# Fitting a helical minibinder to a surface of loops

How can a small helical protein grip a surface made largely of loops? This site on a DUF1684 domain-containing protein from the Terrabacteria group mixed exposed backbone, nonpolar patches and charged side chains, and any polar group that a binder covers must give up its bonds to water. All structures and binding effects described here were predicted by computation, not measured.

Target sequence: MDELQLLDWRRRVHALYAEVRAVRDPHAAWVRWRAERDRLFKTHPQSPLTPEQRAAFTGLEYFPYDPAWRVEGMVEPDPAPEAFTLALREDGTFRMRRFARVRFRLGGASWTLALFWIEGYGGGLFLPFRDATNGDETYGGGRYLLDTIKGADLGGDEGRIVLDFNFAYNPSCAYHPRWHCPLAPEENRLALPVRAGERAFTG

Starting binder, 82 residues: MEEFLKLFLSPEEYEPFLEFARDALEYAKKHAKSKEDRYRVAREFAKEAVKSGKRNVKKTFFYTNLLLFYMNQEDLERRKAQ

Each mutant was made from the running best, initially the starting binder, and compared with it.

## Glu13→Arg

Glu13→Arg, in the binder's helix 2, sent computed binding sharply down. Glutamate had formed a salt bridge with target Arg130, despite lying near target Glu186. The mutant could not be placed reliably, but the charge reversal probably turned that attraction into repulsion.

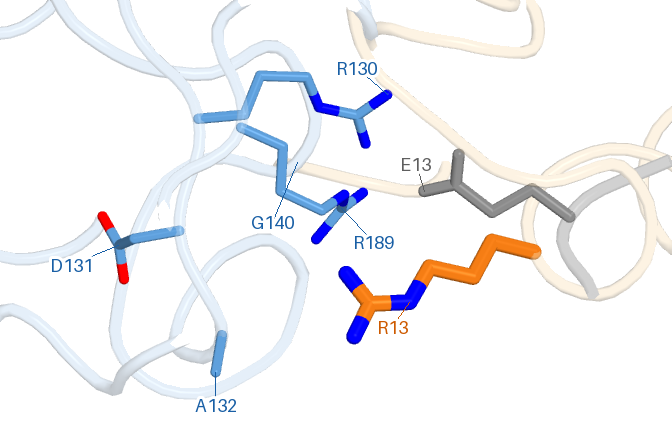
Glu13→Arg overlaid on the earlier pose, with the old side chain gray, the new one orange, and target residues, including Arg130 and Arg189, blue. The close-ups each come from a single predicted structure, whose polar contacts are dashed; only those that persist from model to model count as bonds in the text.

## Glu13→Leu

With Glu13→Leu, computed binding also fell steeply, and no dependable binding geometry emerged. Leucine neither pairs with target Arg130 nor repels it, suggesting that losing the carboxylate was costly in itself.

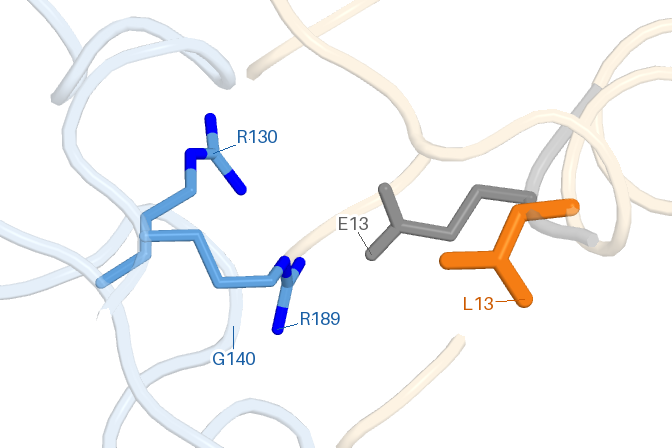
Glu13→Leu beside target Arg130, Gly140 and Arg189.

## Lys58→Asn

Lys58→Asn, in helix 4, raised computed binding greatly and became the running best. Both residues lay against target Gly135 and Ala200 and shared a backbone hydrogen bond with Gly140. Asparagine gave up lysine's contacts with target Asp136 and touched Tyr139 instead. A compact, neutral side chain may have fitted better where the two backbones met.

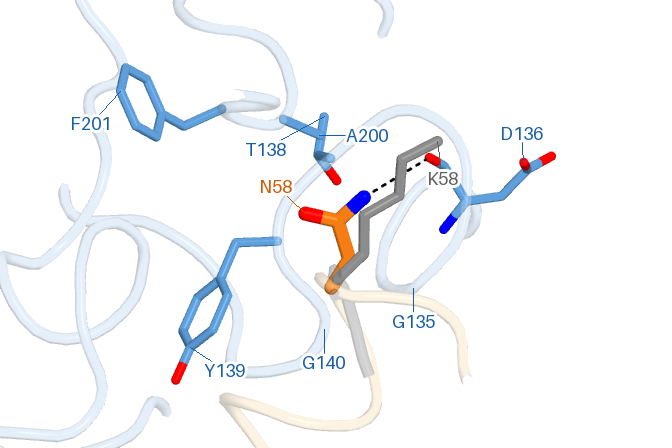
Lys58→Asn among target Gly135, Asp136, Tyr139 and Gly140.

## Phe8→Glu and Phe62→Ser

Combining Phe8→Glu in helix 1 with Phe62→Ser in helix 4 drove computed binding far down. Phe8 had covered target Leu183 and Pro185, while Phe62 had rested against target Arg130, Tyr139, Gly140, Gly141 and Leu183. The mutant's placement was uncertain. Replacing both rings with polar groups probably dismantled a hydrophobic cluster, though neither mutation was tested alone.

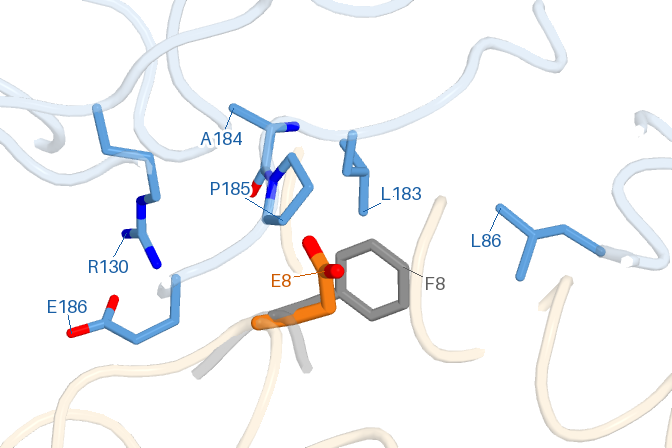
Phe8→Glu overlaid on the earlier pose, near target Leu86, Leu183 and Pro185.

## Val57→Arg

Computed binding went up with Val57→Arg in helix 4, and the mutation was carried forward. Valine had only grazed target Phe201. Arginine lay against that residue and hydrogen-bonded to the target backbone at Tyr175, Phe201 and Gly203. Its length and multiple donors plausibly let it reach carbonyls that valine could not use.

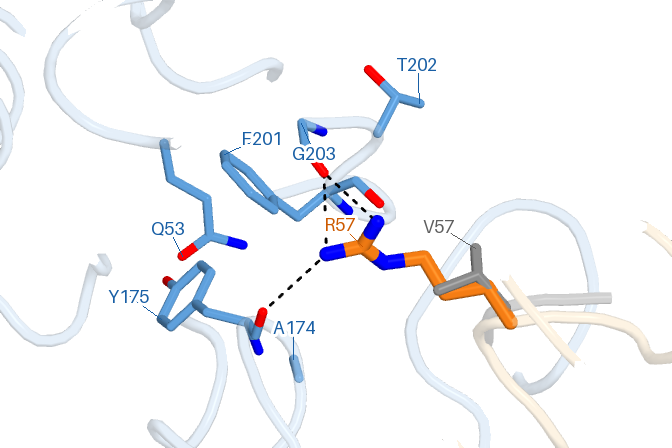
Val57→Arg with target Tyr175, Phe201 and Gly203.

## Phe69→Gln and Asn72→Ala

Together, Phe69→Gln and Asn72→Ala in helix 4 raised computed binding, and both joined the running best. Phenylalanine had spread across target Leu86, Ala87, Leu88, His180 and Cys181, whereas glutamine touched Leu88 and hydrogen-bonded to the Cys181 backbone. Alanine lost asparagine's hydrogen bond to the backbone of target Ala87 but sat against Ala87 and Arg89. Less bulk may have eased the fit between the target's strand and loop, although the credit belonged to the pair.

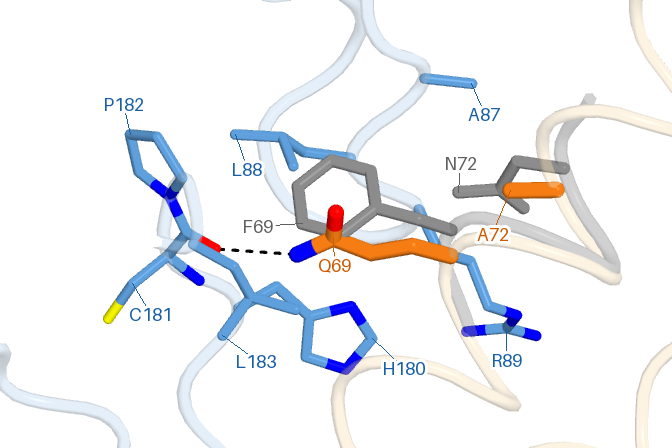
Phe69→Gln and Asn72→Ala facing target Ala87, Leu88, Arg89 and Cys181.

## Glu77→Lys

Glu77→Lys left computed binding about level and was not kept. Neither side chain at this helix 4 position made a lasting target contact, which probably explains why reversing the charge mattered so little.

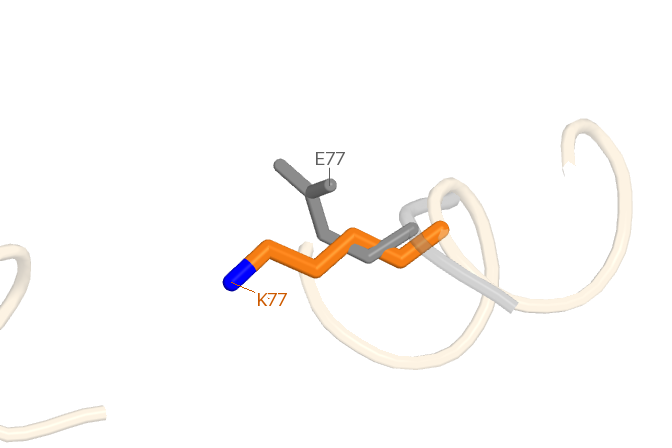
Glu77→Lys, with no target residue near enough to draw.

## Phe61→Ile and Asn65→Tyr

The helix 4 pair Phe61→Ile and Asn65→Tyr brought computed binding down sharply. Position 61 exchanged target Pro177 for Tyr139 and Ala174. Tyrosine kept asparagine's contacts with target Cys173 and Leu183, added His180, and hydrogen-bonded to the Cys181 backbone. However, binder Arg43 lost its hydrogen bond to target His180, binder Lys47 left target Pro177, and binder Arg57 lost its bond to target Ala174. The pair may have shifted how the binder sat on this loop, at a cost that new contacts did not repay.

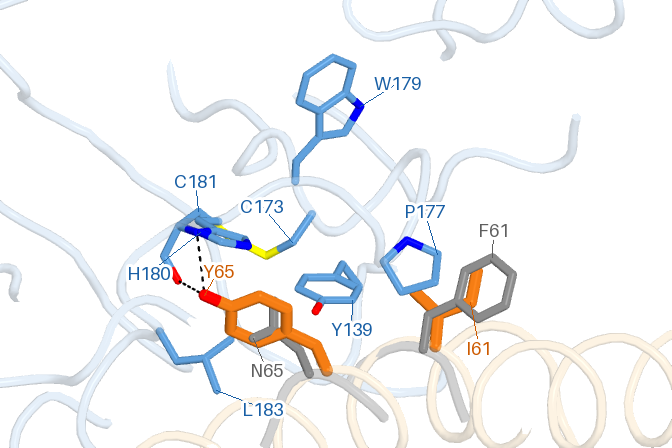
Phe61→Ile and Asn65→Tyr near target Tyr139, Cys173, Pro177 and His180.

## Asn56→Leu and Gln69→Met

Computed binding went down when Asn56→Leu accompanied Gln69→Met. In the binder loop, Asn56 had brushed target Gly135, and leucine found no steady partner. Methionine touched target Leu88 and Leu183 but lacked glutamine's hydrogen bond to the Cys181 backbone. That loss may have contributed, but so may the loop mutation.

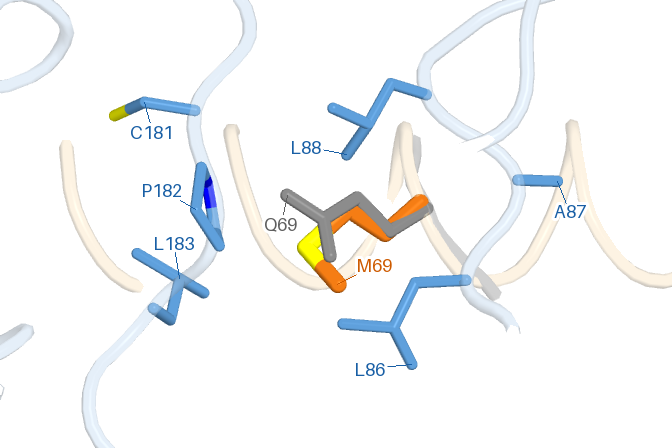
Gln69→Met beside target Leu88, Cys181 and Leu183.

## Gln69→Tyr

Gln69→Tyr lowered computed binding. Tyrosine preserved the hydrogen bond to the backbone of target Cys181 and extended the packing from Leu88 to Leu86, Cys181 and Leu183. These contacts did not explain the decline, though a rigid ring may have been harder to accommodate than a flexible amide.

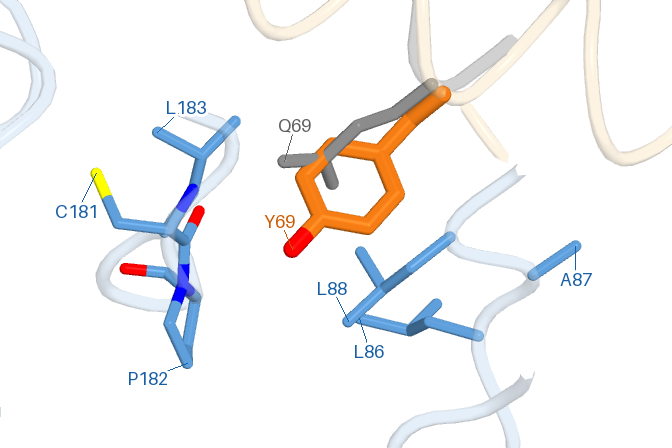
Gln69→Tyr among target Leu86, Leu88, Cys181 and Leu183.

## Leu7→Arg

After Leu7→Arg in helix 1, computed binding was essentially unchanged, so leucine stayed. Both residues leaned on target Phe84 and shared a backbone hydrogen bond with Glu186. Arginine added a salt bridge to target Glu82, but surface ion pairs compete with water and often yield little net gain.

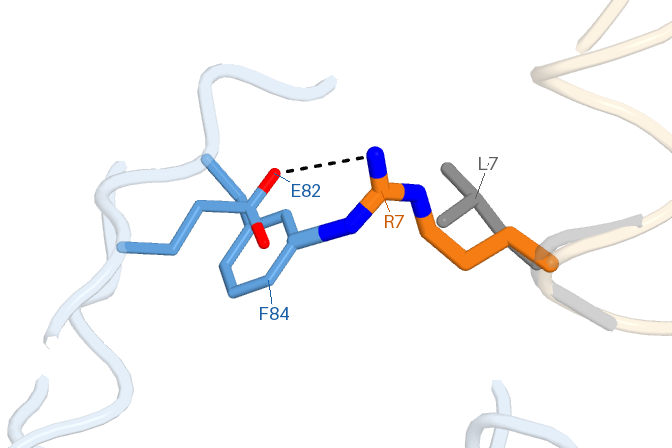
Leu7→Arg with target Glu82 and Phe84.

## Leu9→Asn

Leu9→Asn caused a large drop in computed binding. Leucine, in the loop after helix 1, had only skimmed target Arg130 and Glu186, and the mutant had no trustworthy placement. Such faint contacts could hardly account for the loss. Leucine may instead have supported the binder's own structure between Phe8 and Glu13.

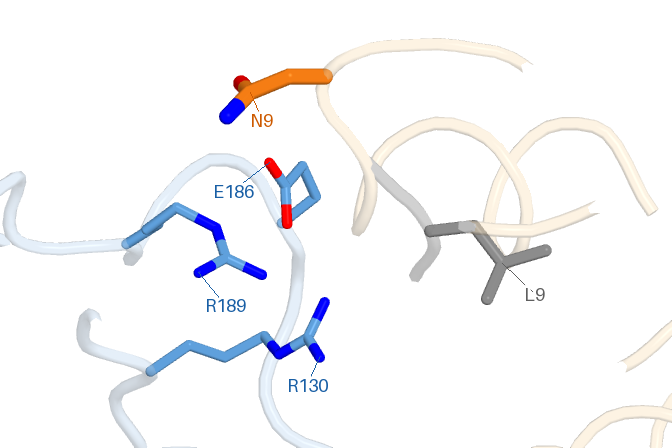
Leu9→Asn overlaid on the earlier pose, near target Arg130, Glu186 and Arg189.

## Arg57→Pro and Lys59→Phe

With Arg57→Pro and Lys59→Phe, computed binding declined. Proline lost arginine's hydrogen bonds to the target backbone, then at Ala174, Tyr175 and Phe201, while position 59 still touched target Gly135. Elsewhere, binder Glu13 lost its salt bridge to target Arg130, and binder Arg43 released target Pro177 and His180. Removing arginine's donors was a likely cause, although the mutations were not separated.

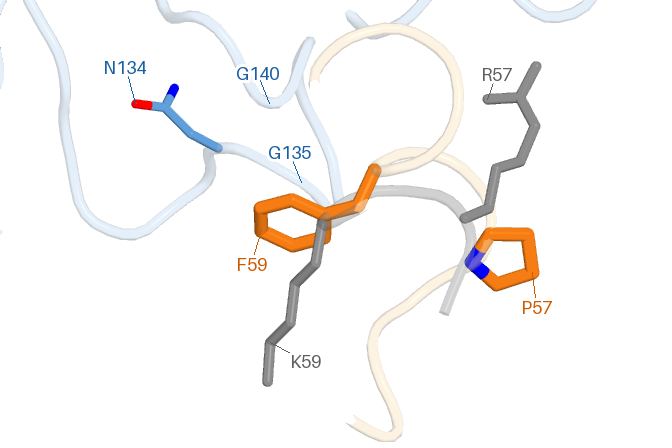
Arg57→Pro and Lys59→Phe near target Asn134, Gly135 and Gly140, with the old binder overlaid on the new pose.

## Leu9→Ile

Leu9→Ile took computed binding down. Isoleucine made the same marginal contacts with target Arg130 and Glu186, so the interface offered no clear reason. Since these isomers differ only in branching, the binder loop may have depended on leucine's shape as well as its hydrophobicity.

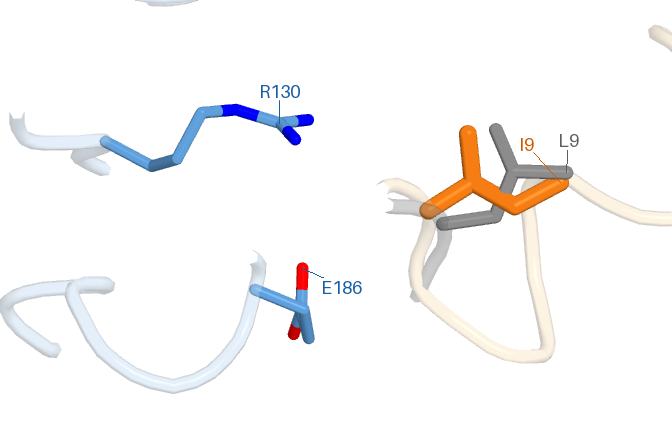
Leu9→Ile near target Arg130 and Glu186.

## Glu13→Asn

Computed binding fell with Glu13→Asn. In the running best, glutamate paired with both target Arg130 and Arg189, whereas asparagine held no stable contact. Polarity alone apparently could not replace a negative charge that reached both arginines.

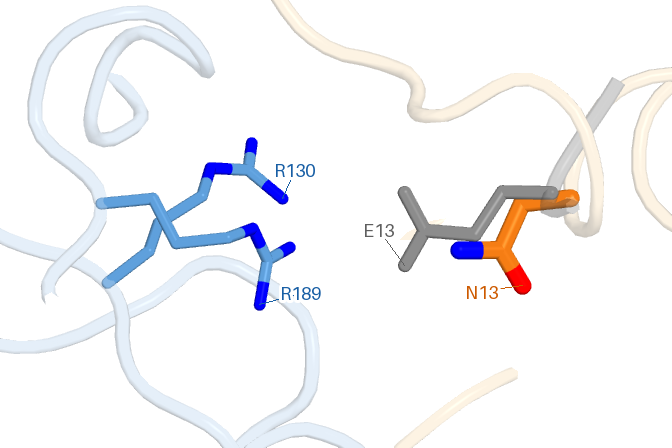
Glu13→Asn facing target Arg130 and Arg189.

## Asn58→Arg

Asn58→Arg reduced computed binding. Like the original lysine, arginine hydrogen-bonded to the backbone of target Asp136 and lacked the Tyr139 contact. Its binder neighbor Arg57 also lost a hydrogen bond to target Ala174 and its packing against Phe201. Two long cations had now fared worse than asparagine, supporting a preference for a short, neutral residue.

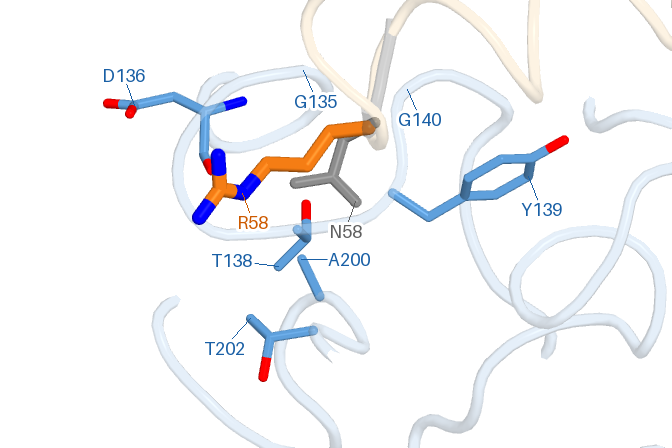
Asn58→Arg among target Gly135, Asp136, Tyr139 and Ala200.

## Lys59→Thr and Asn65→Phe

Pairing Lys59→Thr with Asn65→Phe moved computed binding down. Threonine retained the contact with target Gly135. Phenylalanine kept target Leu183 but traded Cys173 for His180 and Cys181, and binder Gln69 lost its hydrogen bond to the Cys181 backbone. The ring may have crowded that bond, though a cost from threonine could not be excluded.

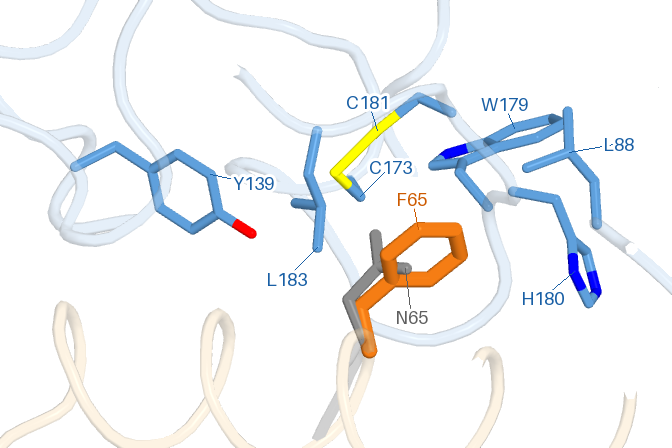
Asn65→Phe beside target Cys173, His180, Cys181 and Leu183.

## The overall best and what the predictions favored

The best design carried Val57→Arg, Lys58→Asn, Phe69→Gln and Asn72→Ala, all in helix 4. Its computed binding was far above that of the start, and its interface was predicted with confidence.

Final sequence: MEEFLKLFLSPEEYEPFLEFARDALEYAKKHAKSKEDRYRVAREFAKEAVKSGKRNRNKTFFYTNLLLQYMAQEDLERRKAQ

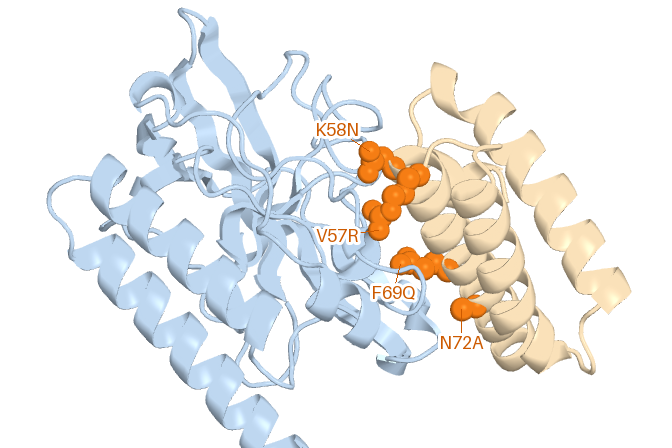
The final complex, with the target pale blue, the binder pale orange, and side chains that differ from the start as orange spheres.

The predictions favored a binder that surrounded target Leu183 with nonpolar side chains, here Phe8, Phe62 and Leu66, and offered the carboxylate of Glu13 to target Arg130 and Arg189. Along the binder's helix 4, they favored a long hydrogen-bond donor at 57 to reach the target backbone, a compact amide at 58, and glutamine at 69 together with a small alanine at 72. Binder Arg43, Lys47 and Phe61 covered target Pro177, and leucine was preferred at binder position 9 despite its slight contact.

The changes to avoid in the binder were removing the negative charge at 13, making 8 and 62 polar together, and placing a long cation at 58 or tyrosine at 69. Aromatic rings at 65 and proline at 57 were also disfavored, though only tested alongside other mutations. On this surface, extra contacts alone did not ensure better predicted binding.